# Binding a loop surface of uroporphyrin-III methyltransferase

The surface covered on bacterial uroporphyrin-III methyltransferase consisted of a loop carrying arginines and a tryptophan, a second tryptophan nearby, and flanking helices that presented mostly positive charges. A 72-residue helical minibinder lay across it. All structures and outcomes here were predicted by a structural model and, though plausible, were not verified by experiment.

Target sequence: MAEPSVHFSIKRIYEPRAPGDGTRVLIDRLWPRGMTKAEARIDQWLKAVAPSPALRKWFGHDPANWAEFVQRYRAELAANAEVVDQLRAMDGKVTLLYAAHDQQHNHALVLLDFLQSPRKA

Starting binder: SLQEEAMKKLDKEYDRIAKIFKENPGLTEKEIEDYYDMFFELLDELSEFLSSEVQDYYRDKMNNLYKKKLNQ

The predicted pose of the binder on its target:
Amino acid sequence: MAEPSVHFSIKRIYEPRAPGDGTRVLIDRLWPRGMTKAEARIDQWLKAVAPSPALRKWFGHDPANWAEFVQRYRAELAANAEVVDQLRAMDGKVTLLYAAHDQQHNHALVLLDFLQSPRKA
Amino acid sequence: SLQEEAMKKLDKEYDRIAKIFKENPGLTEKEIEDYYDMFFELLDELSEFLSSEVQDYYRDKMNNLYKKKLNQ
Repeated sequence: MAEPSVHFSIKRIYEPRAPGDGTRVLIDRLWPRGMTKAEARIDQWLKAVAPSPALRKWFGHDPANWAEFVQRYRAELAANAEVVDQLRAMDGKVTLLYAAHDQQHNHALVLLDFLQSPRKA
Repeated sequence: SLQEEAMKKLDKEYDRIAKIFKENPGLTEKEIEDYYDMFFELLDELSEFLSSEVQDYYRDKMNNLYKKKLNQ
């Protein structure tokens, strides 16, 4: 079987854009504070892949809620095959952009792991 | 039109927040972020009625106001 044609990484949107970013996809529901469109240099904004508004507000970026957030967000992704398949159908390098300050407890980590897992596995 | 009505709501909210920012030099960073979030929640709610160009206009407009206030 051919190797996957898409390779995902994650990056905070506030880090400088680099040529190696490839396709830059914003995966937040809300637009990043303080960024204009020109500054963000995104190729696509996939709001639908972000955690639901209710889940985002419940999590509140509180690390104490991390384990439950991971389980609930993965469930949302499993139910949202259409948007996940949009990402998996991309080609080449794709950098998933997020705004959250906590680089250890954010939805981008969960999405990245979900996308790198075997489909239907 | 539905777009015109959505734009009126966004203009009203923008003007309200801009007045608050102008009249309250002592707002904390958290309070400023909360007003930003309120505006973008409204924009998200109304986004289905707005062209991409109109959405970009409001995003840039509010982000410029936000940055200006933080640098005050």

Binder helix 2 ran along target residues R29 to R33, while helix 3 followed the target from W31 to E39 and reached its W45. Each round was compared with the baseline, the best design up to that point.

## Contacts along the target loop

In round 1, R59F on helix 3 underperformed the starting design in silico. The binder's arginine had rested against target W31 and W45, whereas the phenylalanine variant could not be placed reliably. A rigid ring may have fitted poorly beside the tryptophans.

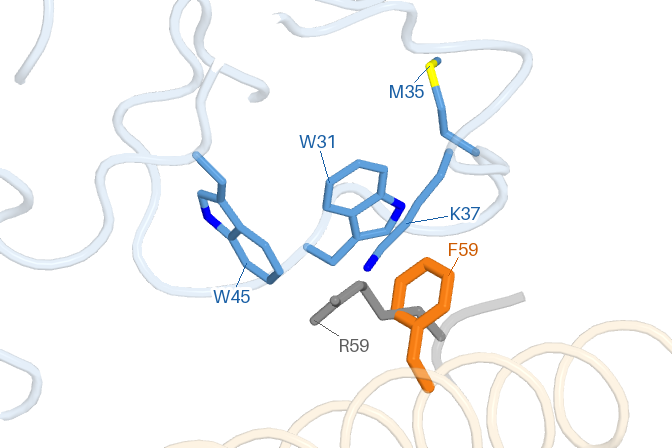
R59F beside target W31, M35, K37 and W45, with the old side chain gray, the new one orange and target residues blue. Dashes in these pictures mark polar contacts in a single prediction; the description keeps to bonds found in a majority of the models.

E33W, on helix 2, scored below the baseline in round 2. The glutamate had lain against target R33 and formed a salt bridge with it. Tryptophan could not supply that charge, and the model found no convincing arrangement for the complex.

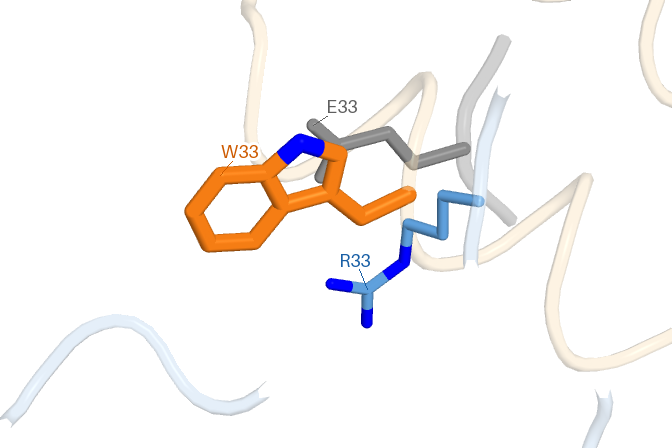
E33W beside target R33.

Round 3 tried Y66Q on helix 3, giving a poorer predicted binder. The tyrosine had covered target R33 and G34, presumably with a flat surface that glutamine could not match. The variant's position on the target was uncertain.

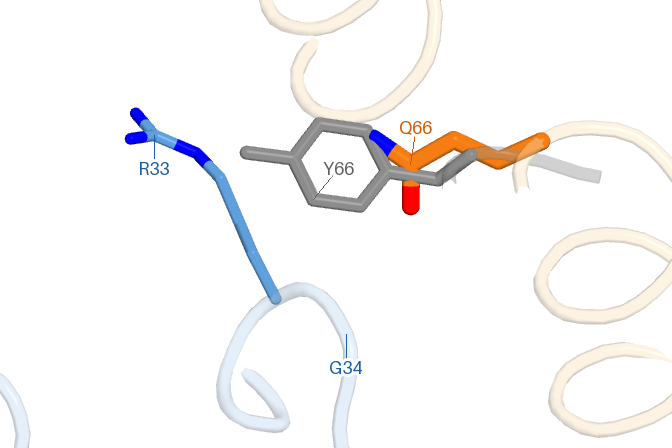
Y66Q with target R33 and G34.

N63T, in round 4, scored about level with the baseline and was not kept. The asparagine on helix 3 had touched target G34 and M35 and hydrogen-bonded to their backbone. Threonine only touched G34, and binder Y36 also lost its bonds to the backbone of target W31 and R33, apparently at little cost.

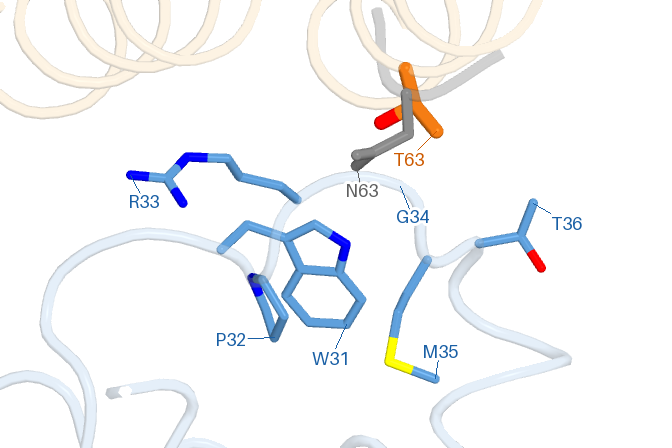
N63T against the target loop from W31 to T36.

Round 5, D37E on helix 2, left the prediction essentially unchanged and was set aside. The aspartate's salt bridge with target R33 disappeared and glutamate made no lasting contact, suggesting that this bridge was dispensable.

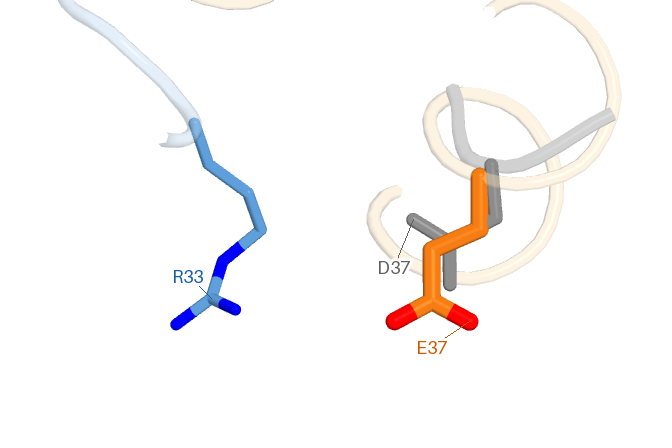
D37E near target R33.

With D44W in round 6, the design was far less likely to bind, by the model. The aspartate on helix 2 had sat against target R29 and L30, pairing its charge with R29 and K47. Tryptophan brought uncharged bulk to this positive patch, which may explain why no dependable binding geometry emerged.

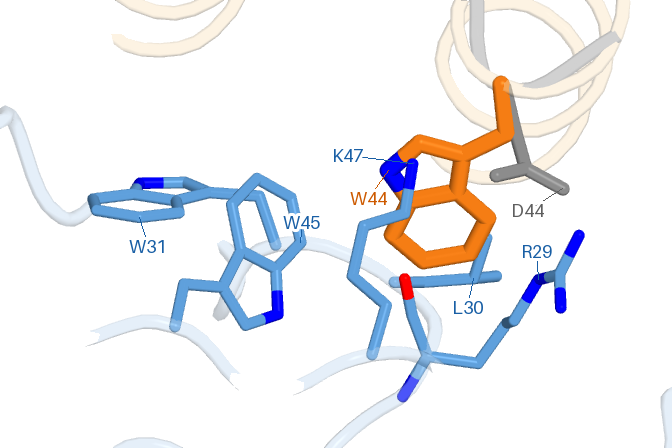
D44W laid onto the earlier design's pose, with target R29, L30, W31, W45 and K47.

Y66R underperformed in silico in round 7, leaving the starting design as the baseline. Without the tyrosine over target R33 and G34, the complex was again poorly defined. Repulsion from target R33 was possible, but loss of the ring would account for both this result and Y66Q.

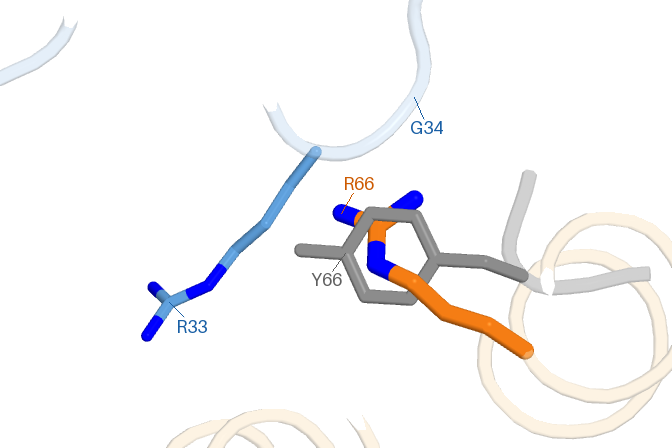
Y66R with target R33 and G34.

## The loop backbone and its neighbors

Round 8 combined Y36H, L43F and N63S, and scored far above the baseline. On helix 2, binder F43 reached target W45, where leucine had made no steady contact. Binder H36 stayed against target R33 but lacked the tyrosine's backbone hydrogen bonds. Binder S63 still touched target G34 and M35, bonding only to the M35 backbone.

Elsewhere, binder D37 met target L30, binder S47 hydrogen-bonded to target K47, and binder R59 came near the like charge of target K37. The new aromatic pairing was a plausible benefit, but no replacement was tested alone. All three were carried forward.

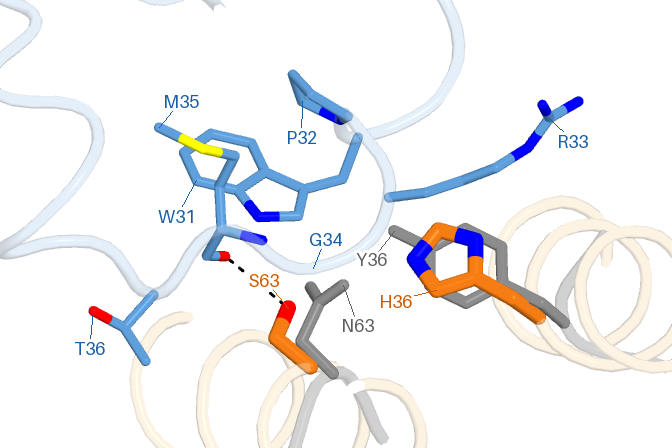
N63S and Y36H along target residues W31 to T36.

In round 9, S63H was expected to be a much weaker binder than the new baseline. Histidine added contact with target T36 but gave up serine's bond to the target M35 backbone. Binder D60 lost its hold on target T36 and K37, and binder K67 left target G34, as though the larger side chain had wedged helix 3 away from the loop.

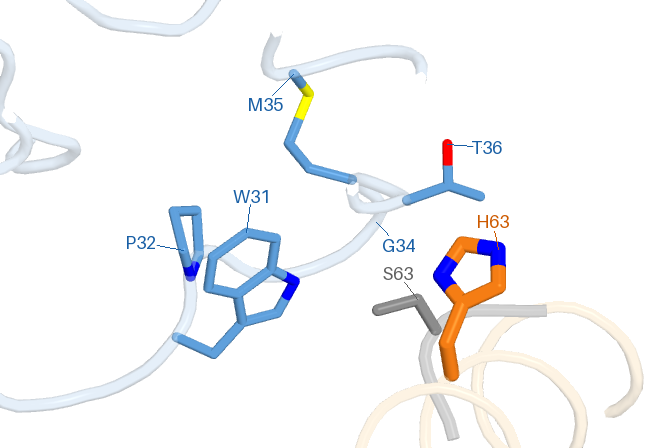
S63H among target W31, P32, G34, M35 and T36.

D37L made no appreciable difference in round 10 and was not retained. Leucine only grazed target L30 and could not keep the salt bridge to target R33. New hydrogen bonds, from binder E33 to target H101 and from binder H36 to the loop backbone, may have compensated, although D37E had also lost the bridge without penalty.

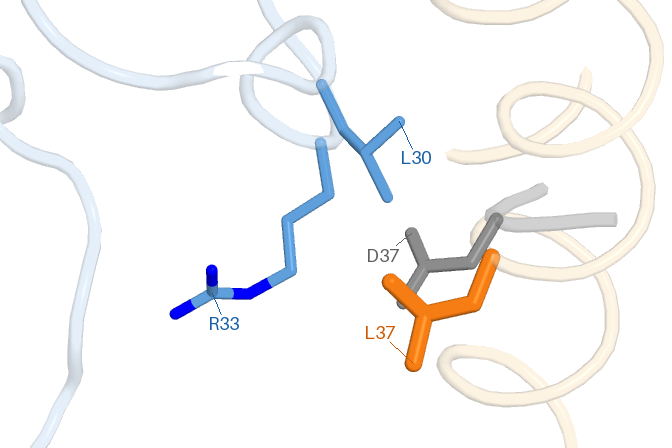
D37L near target L30 and R33.

Round 11 introduced D60E on helix 3, which scored below the baseline. Both acids touched target T36 and hydrogen-bonded to the backbone of target K37, so their own contacts did not explain the drop. Binder S63 no longer lay against target M35, perhaps reflecting a small shift.

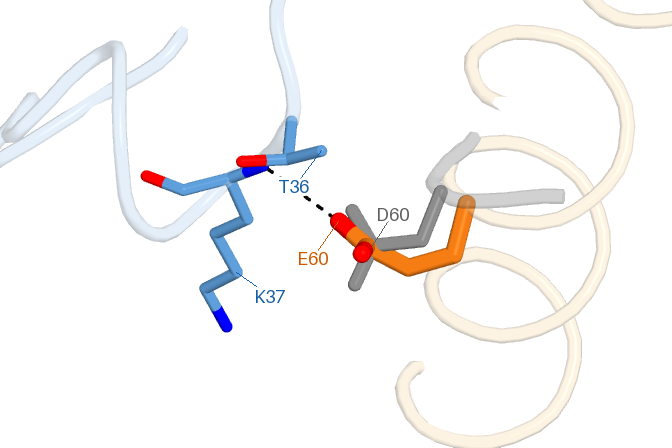
D60E beside target T36 and K37.

E33D outperformed the baseline in silico in round 12 and was adopted. Like glutamate, aspartate rested on target R33 and formed a salt bridge with it. The contacts showed no reason for the gain, though a shorter side chain might lose less freedom in making the same pair.

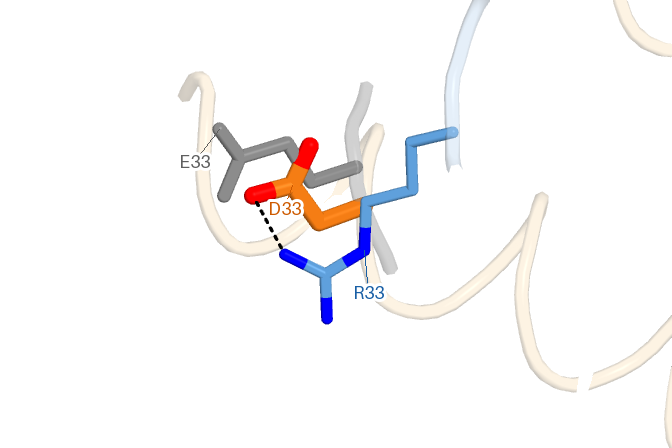
E33D beside target R33.

A poorer predicted binder came from D60H in round 13. Histidine remained against target T36 but lost the hydrogen bond to the target K37 backbone. Together with D60E, this suggested that the site suited a carboxylate on a short side chain.

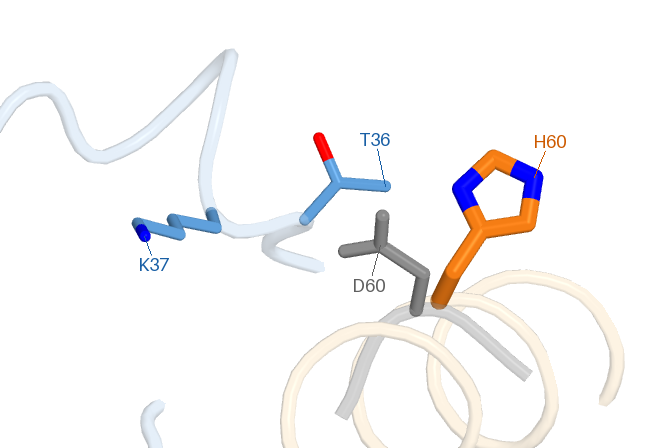
D60H beside target T36 and K37.

## The basic patch, the tryptophans and the periphery

Round 14 brought together D44Y, S52E and V54I, and scored far below the baseline. Tyrosine lay against target R29 and K47 without the aspartate's salt bridges, while binder E41 traded a bridge to target K57 for one to target R29. Binder positions 52 and 54 on helix 3 had no stable target contact before or after. As with D44W, a ring in the basic patch was the likely problem, although this round did not isolate it.

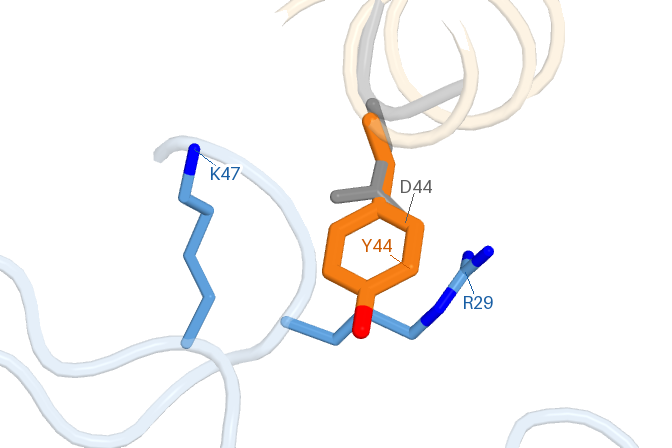
D44Y with target R29 and K47.

R59N, in round 15, was about as likely to bind as the baseline, by the model, and was dropped. Asparagine kept contact with target W31, lost target W45, and removed the positive charge near target K37. Reduced packing and reduced repulsion may have canceled out.

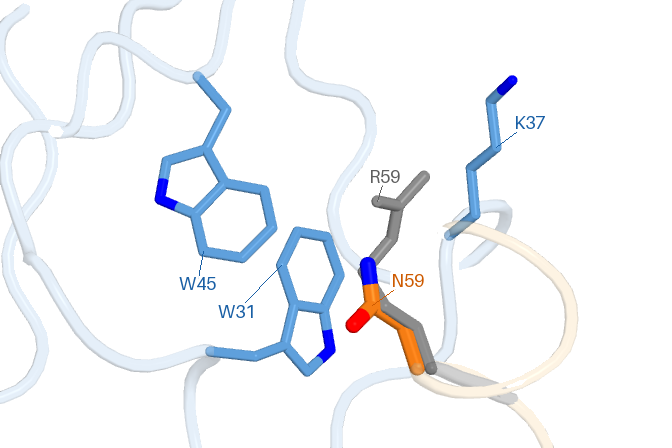
R59N with target W31, K37 and W45.

In round 16, E41D, D44N and R59P together roughly matched the baseline in silico, and none was kept. Binder D41 preserved the salt bridges to target R56 and K57 but no longer touched target L30. Binder N44 replaced salt bridges with hydrogen bonds to target K47 and the target R29 backbone. Proline, like asparagine before it, contacted only target W31. A small polar residue thus seemed tolerable at binder position 44, though the replacements could have offset one another.

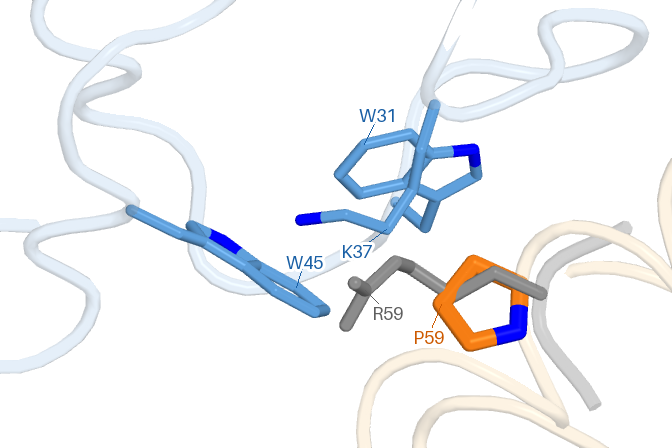
R59P with target W31, K37 and W45.

Round 17 tested R59I, which was expected to be a stronger binder and became the baseline. Isoleucine retained contact with target W31 and W45 and settled against target K37, where arginine had presented a like charge. Binder S63 shifted its packing from target G34 to T36. A compact, branched hydrophobe probably relieved the repulsion while reaching both tryptophans, something not seen with asparagine, proline or the bulkier phenylalanine.

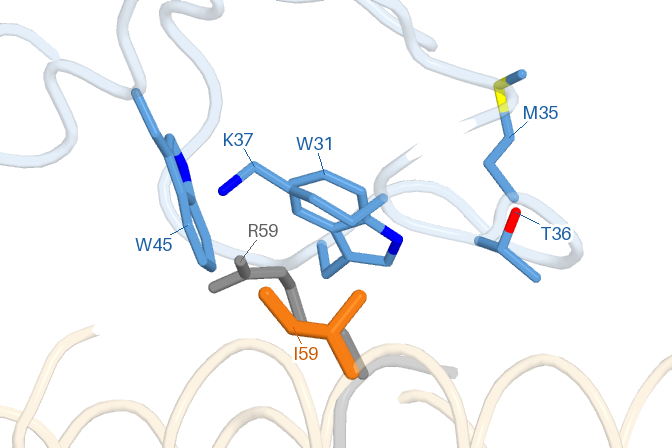
R59I among target W31, M35, T36, K37 and W45.

Q3Y, in round 18, scored on a par with the baseline and was not adopted. The position lay on binder helix 1, where neither glutamine nor tyrosine engaged the target.

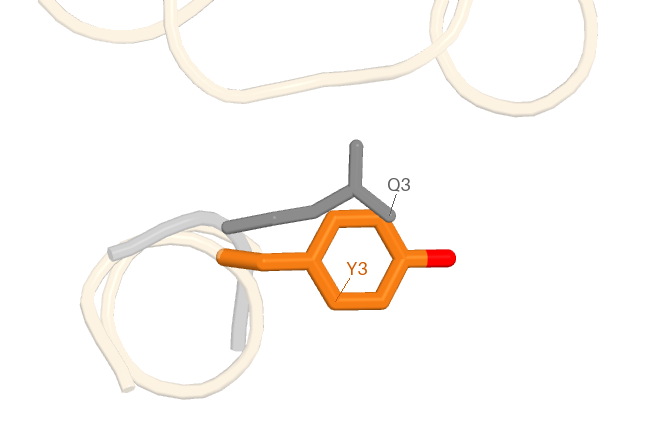
Q3Y, with no target residue close enough to be drawn.

## The interface as a whole

The best design came from round 17 and carried E33D, Y36H, L43F, R59I and N63S. It scored far above the start, and its interface was modelled with confidence.

Final binder: SLQEEAMKKLDKEYDRIAKIFKENPGLTEKEIDDYHDMFFELFDELSEFLSSEVQDYYIDKMSNLYKKKLNQ

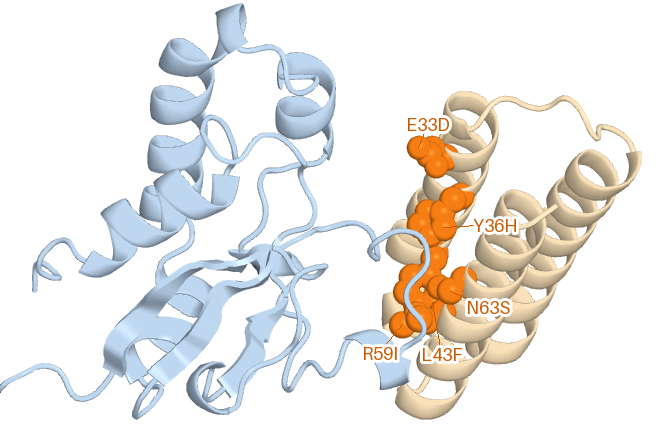
The final complex, with the target pale blue, the binder pale orange and side chains that differ from the start as orange spheres.

The predictions favored a hydrophobic center edged with acids. Binder F40, F43 and I59 covered target L30, W31 and W45, with a branched aliphatic side chain preferred at position 59. Around them, the short acid at binder position 33 paired with target R33, and binder D44 paired with target R29 and K47. Further salt bridges, never tested individually, joined binder E41 to target R56 and K57, binder D56 to target K37, and binder K67 to target E39.

Along the loop, the favored binder had histidine at 36, aspartate at 60, a small polar residue at 63 and tyrosine at 66, although H36 and S63 could be credited only jointly with F43. Binder position 37 tolerated change. The predictions argued against aromatic rings at binder positions 33, 44, 59 and 63, against larger side chains at 60, and against giving up the ring at 66.